# Mutating a nanobody against a YCII-related domain-containing protein

Target sequence, which may be one domain of the protein: MEYMILIYADEARYEAMEEGQMASLMAEFAGYTQALEAAGVLRGGGELAPVGSATSVRVRNGKPVVTDGPFAETKEQLGGYYLLACANLDEALVWAGRCPVASLGTIEVRPVTA

Starting nanobody: DVQLVESGGGLVHPGGSLRLSCAASGRSIIRYAMGWFRQAPGKDREFVAAISGLLALTYYADSVQGRFTISRDNDKNSVYLQMNSLKPEDTAVYYCAAVRGFLDYDSPEGYDYWGRGTQVTVSS

Here is the predicted structure of the unmutated complex.
């Protein structure tokens, strides 16, 4: 079954990281992504642009409403994702807990239906 | 400002391997997405491979998938392209590119900084 691993973090804190801290985080992610690949569970992923580049669209009274920014202001912002093929939710949760951002932000695990 | 210098190109027989290096200077490539592009004579510059700035996600053109591997080494401020099972069609000048923000990984317009290129020739 496929699971979305949604990576949420405080974008301002991430952008303010010193280069040494960021280099360490990048190394942790390289190891994590490599482990996902080696286990054969990685199906996809993406790294999102800063939240300020978001555009929100909704239709109200038959008209599109287009708004700059994310549709909601939150303490932690979606910054990236993985798509994993796991045997069950327990396996997906083990991988989510290993994600480097799990100790700095929040990892949301969502099963993909269909 | 990021300055990029490619090396490791050369002449190789079909089926051979080469490893390209891209050394960055002026600024650290930490937080940058990195890409490799190539241009054969008379053709447009085309996407080869990219690696994201944080998650280390890798992307490849269909024509090189399974044969080429992009990697990065932030300690050496460098990016690499391991090219295996080379074919005559891989003959081109290879360019390293960098961008912060990684919006359009497979388009030259998605990158802000470019190297001068290194020639790869695959010939019997």
């Amino acid at each position: 079954m496929e699971y979305m691993i949604l990576i949420y973090a405080d974008e301002a804190r991430y952008e303010a990281m010193e280069e040494g801290q960021m280099a360490s985080l990048m190394a942790e992610f390289a190891g994590y992504t490599q482990a996902l690949e080696a286990a054969g569970v990685l199906r996809g992923g993406g790294e999102l642009a800063p939240v300020g580049s978001a555009t929100s669209v909704r239709v109200r009274n038959g008209k599109p409403v287009v708004t700059d920014g994310p549709f909601a202001e939150t303490k932690e912002q979606l910054g990236g994702y993985y798509l994993l093929a796991c045997a069950n939710l327990d396996e997906a949760l083990v991988w989510a807990g290993r994600c480097p951002v799990a100790s700095l932000g929040t990892i949301e695990v969502r099963p993909v239906t269909a | 400002d990021v300055q990029l210098v490619e090396s490791g190109g050369g002449l190789v027989h079909p089926g051979g391997s080469l490893r390209l290096s891209c050394a960055a200077s002026g600024r650290s490539i930490i937080r940058y997405a990195m890409g490799w592009f190539r241009q054969a004579p008379g053709k447009d510059r085309e996407f080869v491979a990219a690696i994201s700035g944080l998650l280390a996600l890798t992307y490849y053109a269909d024509s090189v998938q399974g044969r080429f591997t992009i990697s990065r080494d932030n300690d050496k401020n460098s990016v690499y392209l391991q090219m295996n099972s080379l074919k005559p069609e891989d003959t081109a000048v290879y360019y390293c590119a960098a961008v912060r923000g990684f919006l359009d990984y497979d388009s030259p317009e998605g990158y802000d900084y470019w190297g001068r290129g290194t020639q790869v020739t695959v010939s019997s």

Numbering runs sequentially along each chain, not by an antibody scheme. All structures and binding effects here are computed predictions rather than measurements.

The site spans target helices (including Y14, E15, E19, M22, M26 and F29), strands (I7, G45 to E47, G79 to Y82) and loops (M17, A49, P50). The nanobody's CDR1 meets the helices, CDR2 bridges helices and strands, and CDR3 reaches target E15. Each variant is compared with the parent sequence, the best design so far. Mutated positions always belong to the nanobody.

## S to G at position 52, L to Y at position 54

How do these CDR2 mutations fare together?

Result: The variant ranks far worse, with no reliable pose. In the parent, S52 hydrogen-bonds to target E47, and L54 nestles against target Y14, L25, M26 and F29. Glycine lacks the hydroxyl, and tyrosine may crowd that hydrophobic patch.

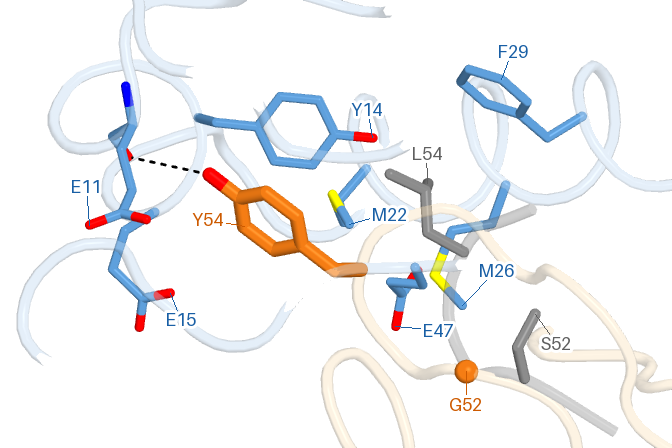
S to G at position 52 and L to Y at position 54 near target Y14, M26, F29 and E47, with old side chains gray, new ones orange and target residues blue. Only one of the repeated predictions is pictured each time, with dashes for its possible hydrogen bonds; the discussion ignores those that don't recur across predictions.

## I to W at position 30, S to P at position 52

What do tryptophan and proline do here?

Result: The pair ranks far worse and cannot be placed with confidence. I30 in CDR1 normally rests on target E19, M22, A23 and M26. Tryptophan may be too large there, while proline removes serine's hydrogen bond and constrains the backbone.

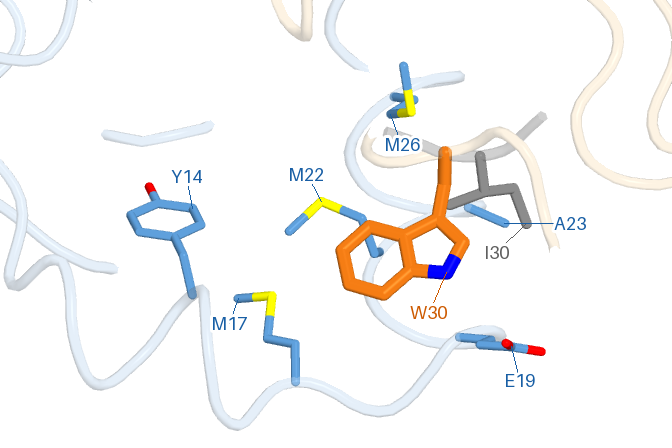
I to W at position 30 beside target E19, M22, A23 and M26.

## R to K at position 31, A to G at position 56

What follows from shortening these side chains?

Result: Again the ranking is far worse, and the pose is uncertain. The parent's R31 hydrogen-bonds to the backbone of target Y14 and M17 and forms a salt bridge with E15. Lysine keeps the charge but lacks arginine's spread of donors. Glycine removes the methyl group that meets target A30.

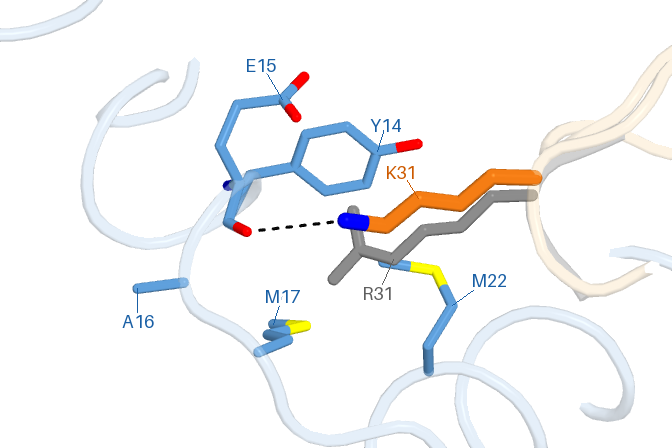
R to K at position 31 near target Y14, E15 and M17.

## L to W at position 54, L to M at position 103

How does this hydrophobic pair compare?

Result: It ranks far worse, without a dependable pose. L54 fits among the target's helical residues, whereas L103 in CDR3 only grazes target A49. The bulky tryptophan is a plausible cause, but it is not isolated.

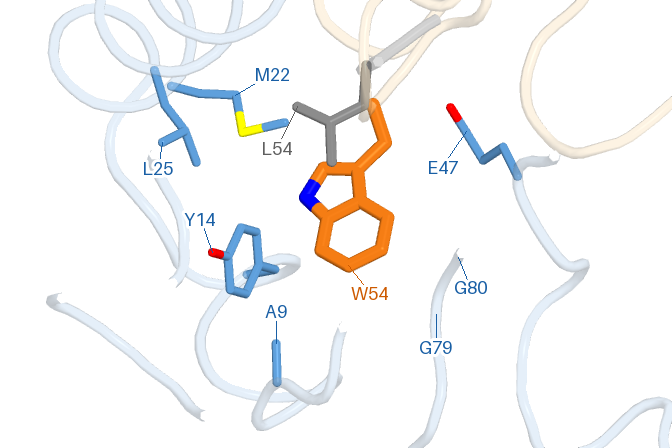
L to W at position 54 near target Y14, M22, L25 and E47.

## L to F at position 57, R to M at position 100

What happens with phenylalanine in CDR2 and methionine in CDR3?

Result: This variant also ranks far worse, and its placement is unresolved. L57 lies against target G45, G46 and Y82, where a rigid ring may fit poorly. Methionine cannot replace R100's salt bridge with target E15.

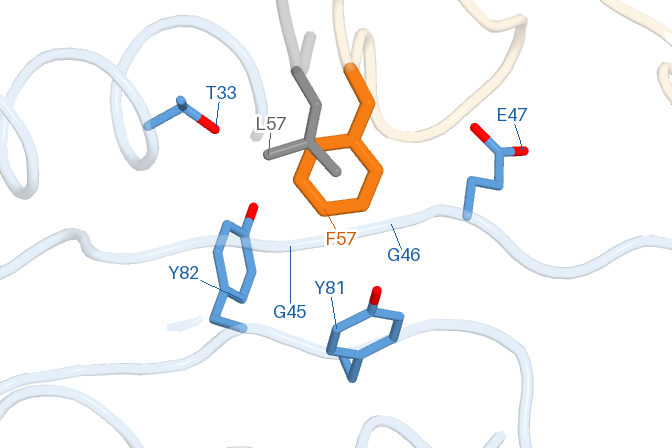
L to F at position 57 beside target G45, G46 and Y82.

## I to L at position 30, R to Y at position 31

How do these neighbouring mutations fare?

Result: They rank far worse, and no trustworthy pose emerges. Leucine shifts the branching of the side chain against target M22 and M26. Tyrosine lacks arginine's charge and probably cannot reproduce its bonds to the target backbone.

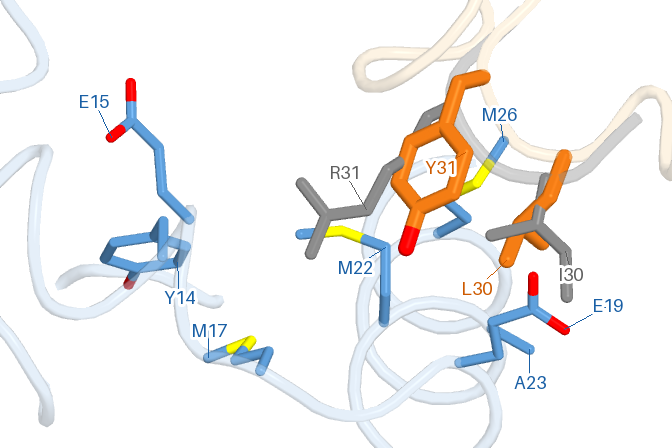
I to L at position 30 and R to Y at position 31 near target Y14, E15, M22 and M26.

## Y to S at position 59, L to M at position 103

What comes of changing the interface's edge?

Result: The ranking is about the same, so the parent stays. Y59 brushes target G45 and G46, and L103 brushes A49. Neither replacement keeps a lasting contact, suggesting that these touches matter little.

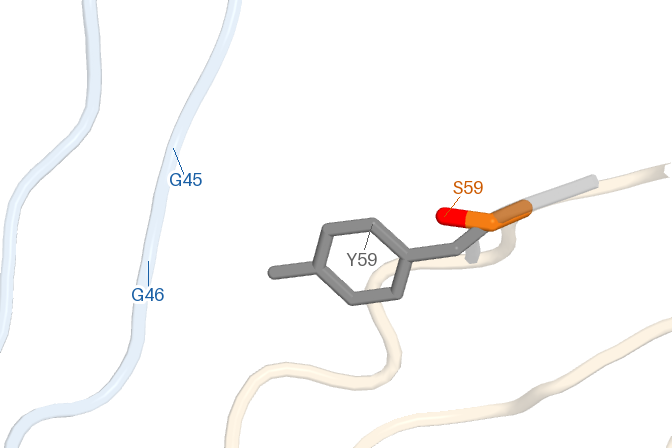
Y to S at position 59 near target G45 and G46.

## G to Q at position 53, L to Y at position 55

How does CDR2 respond to larger side chains?

Result: The variant ranks better and becomes the parent sequence. Y55 keeps leucine's packing against target F29, E47 and Y82 and its backbone hydrogen bonds to T33 and E47. It also reaches target I7, G46 and G80, hydrogen-bonding to the G80 backbone. Q53 only skims the target.

Elsewhere, framework R72 gains contact with target M26, while R31 loses its E15 salt bridge and M22 packing. Tyrosine's ring and hydroxyl offer the likeliest explanation for the gain, though the mutations are not tested separately.

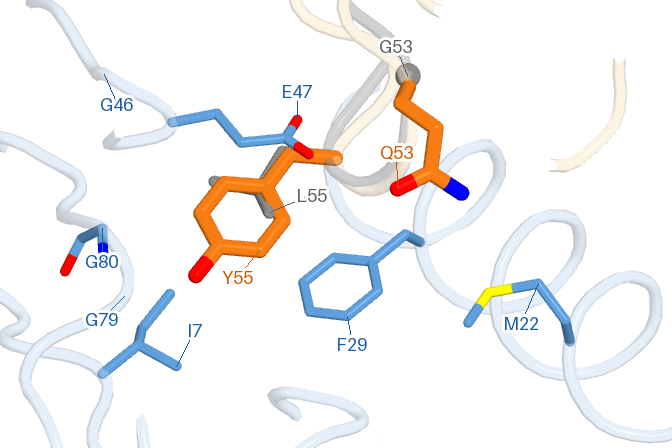
G to Q at position 53 and L to Y at position 55 near target I7, F29, E47 and G80.

## S to Y at position 28, L to W at position 54

What do these aromatics do in the new parent?

Result: The ranking barely moves, and neither is kept. Y28 rests on target E19, which serine only grazed. W54 adds packing with target M22 and E47 but loses F29. R31 trades its backbone bonds for a salt bridge with target E19 and contact with M22, and S52 stops packing against E47. Gains and losses may cancel, and tryptophan at 54 is evidently tolerable in this context.

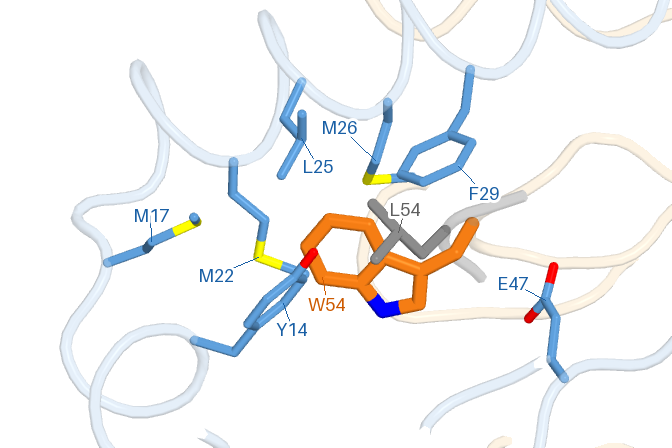
L to W at position 54 among target Y14, M22, M26 and F29.

## G to R at position 101

What does another arginine in CDR3 do?

Result: It ranks better and is carried forward. Glycine has no stable contact, whereas R101 lies against target P50, although R100 loses its salt bridge with target E15. The long side chain probably helps by covering more surface.

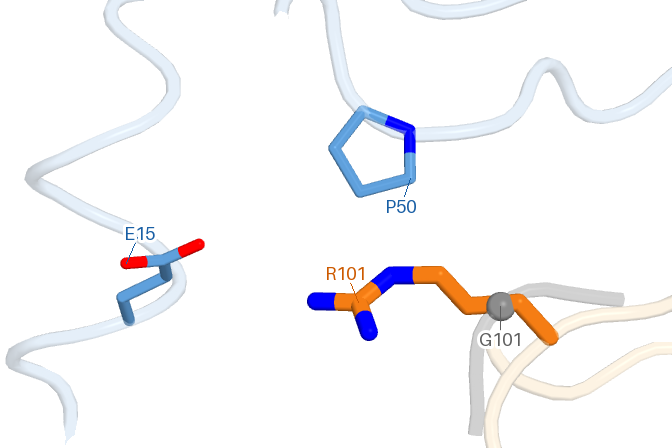
G to R at position 101 with target E15 and P50.

## G to D at position 110

Does an acidic residue here change the ranking?

Result: It is essentially unchanged, and the parent stands. Neither residue at this CDR3 position holds a contact with the target.

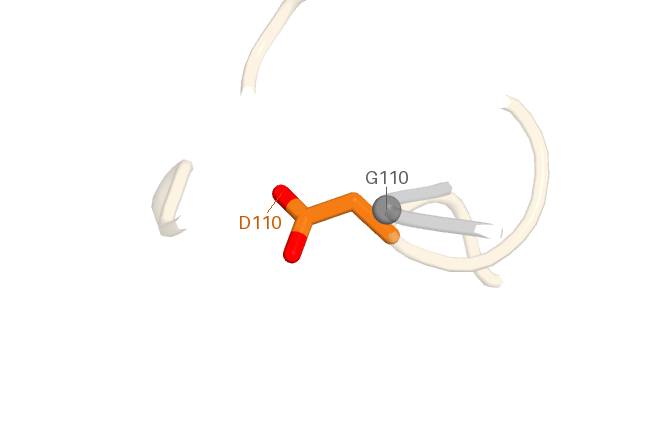
G to D at position 110, with no target residue close enough to draw.

## I to W at position 29, S to N at position 52

How does this CDR1 and CDR2 pair fare?

Result: It ranks better, giving a new parent sequence. Neither residue at 29 consistently touches the target, and N52 packs against target E47 without serine's hydrogen bond. The contacts do not explain the gain, but they suggest that this bond is dispensable.

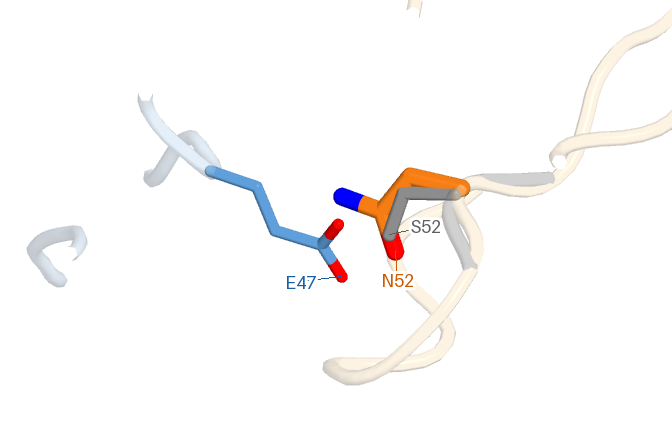
S to N at position 52 beside target E47.

## R to Q at position 31

What is the effect of glutamine alone?

Result: The variant ranks far worse. R31 bonds to the backbone of target Y14 and M17, while the shorter, neutral Q31 makes no lasting contact. This single mutation suggests that arginine's reach and donors matter even without the E15 salt bridge.

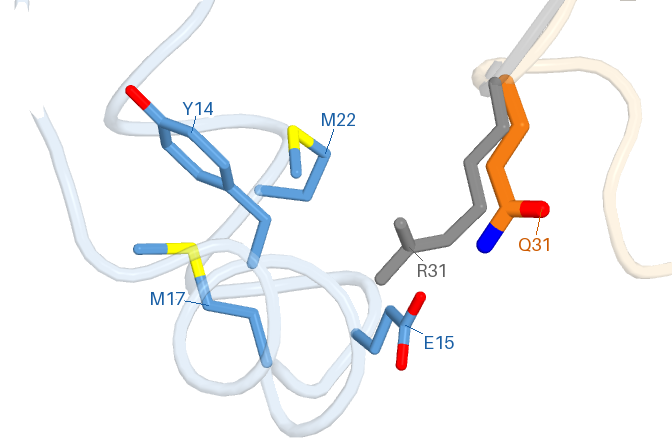
R to Q at position 31 near target Y14, E15 and M17.

## S to R at position 28, I to S at position 30

How does a more polar CDR1 compare?

Result: It ranks far worse. R28 replaces a backbone hydrogen bond to target E19 with salt bridges to E15 and E19, and R31 gains an E19 salt bridge and M22 packing. However, S30 only brushes target E19 and M26, losing isoleucine's hold on the helix. Charge pairs apparently fail to replace that hydrophobic contact.

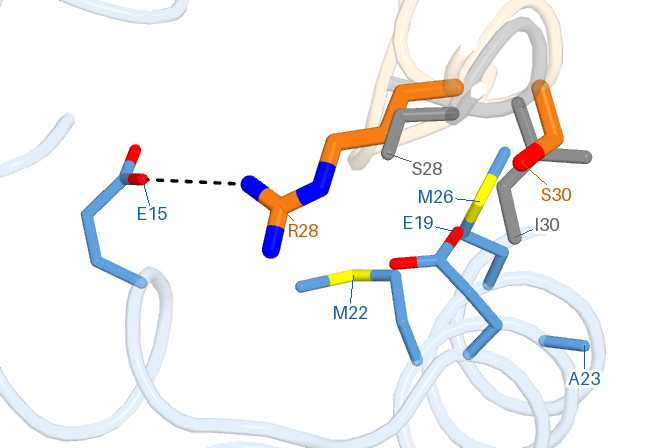
S to R at position 28 and I to S at position 30 near target E15, E19, M22 and M26.

## R to G at position 31, Y to R at position 55

What happens with glycine in CDR1 and arginine in CDR2?

Result: The ranking is far worse, with no credible pose. Glycine cannot make R31's bonds to the target backbone, and arginine puts a charge where Y55's ring meets target I7, F29 and Y82. Either could be responsible.

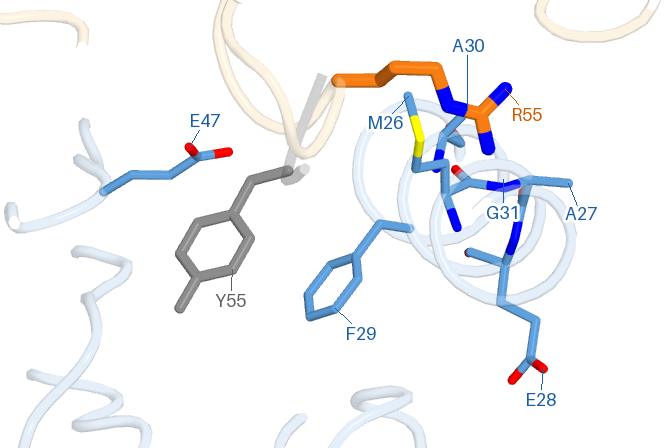
Y to R at position 55, overlaid on the parent's pose, near target F29, A30 and E47.

## L to Y at position 54, R to L at position 101

How do tyrosine and leucine fare at these positions?

Result: They rank far worse, and the parent is retained. Y54 keeps contact with target M26 and the backbone bond to E47, and adds packing with M22 and E47, but loses Y14, L25 and F29. L101 only grazes target A49 and P50, which R101 covers, and R72 leaves target M26. The lost packing at either position could explain the drop.

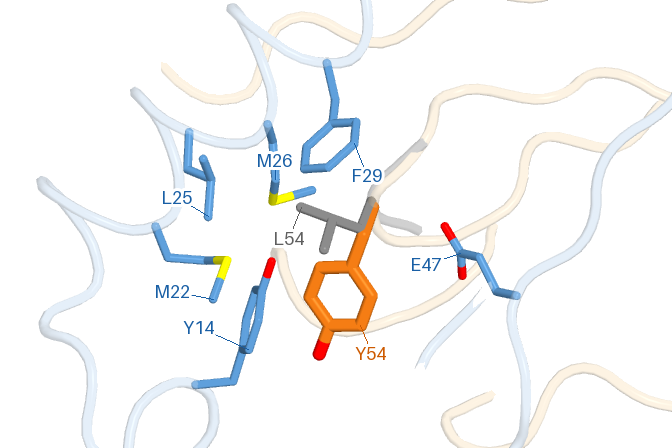
L to Y at position 54 among target Y14, L25, M26 and F29.

## The final design

The best design overall carries W29, N52, Q53, Y55 and R101. It ranks far better than the start, and its predicted interface is confident, with the salt bridge between R100 and target E15 present again.

Final nanobody: DVQLVESGGGLVHPGGSLRLSCAASGRSWIRYAMGWFRQAPGKDREFVAAINQLYALTYYADSVQGRFTISRDNDKNSVYLQMNSLKPEDTAVYYCAAVRRFLDYDSPEGYDYWGRGTQVTVSS

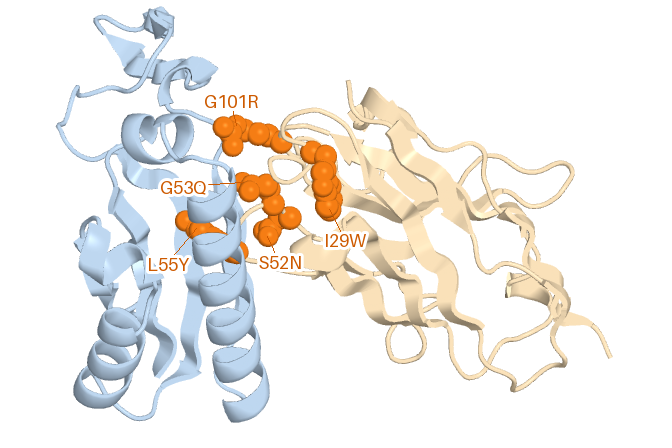
The final complex, with the target pale blue, the nanobody pale orange and side chains that differ from the start as orange spheres.

## What this target wants

The predictions favor a hydrophobic core: isoleucine at 30 against target M22, A23 and M26, leucine at 54 against Y14, L25, M26 and F29, and tyrosine at 55 reaching I7 and the G80 backbone. Nanobody A56 and L57 extend this packing. Arginine is favored at 31, to bond to the backbone of target Y14 and M17, and at 101, to cover target P50. Position 52 accepts serine or asparagine, while 59, 103 and 110 appear less important.

The predictions argue most directly against replacing R31. With less certainty, because the evidence comes from paired mutations, they also disfavor tyrosine at 54 and giving up the packing at 30 for extra salt bridges.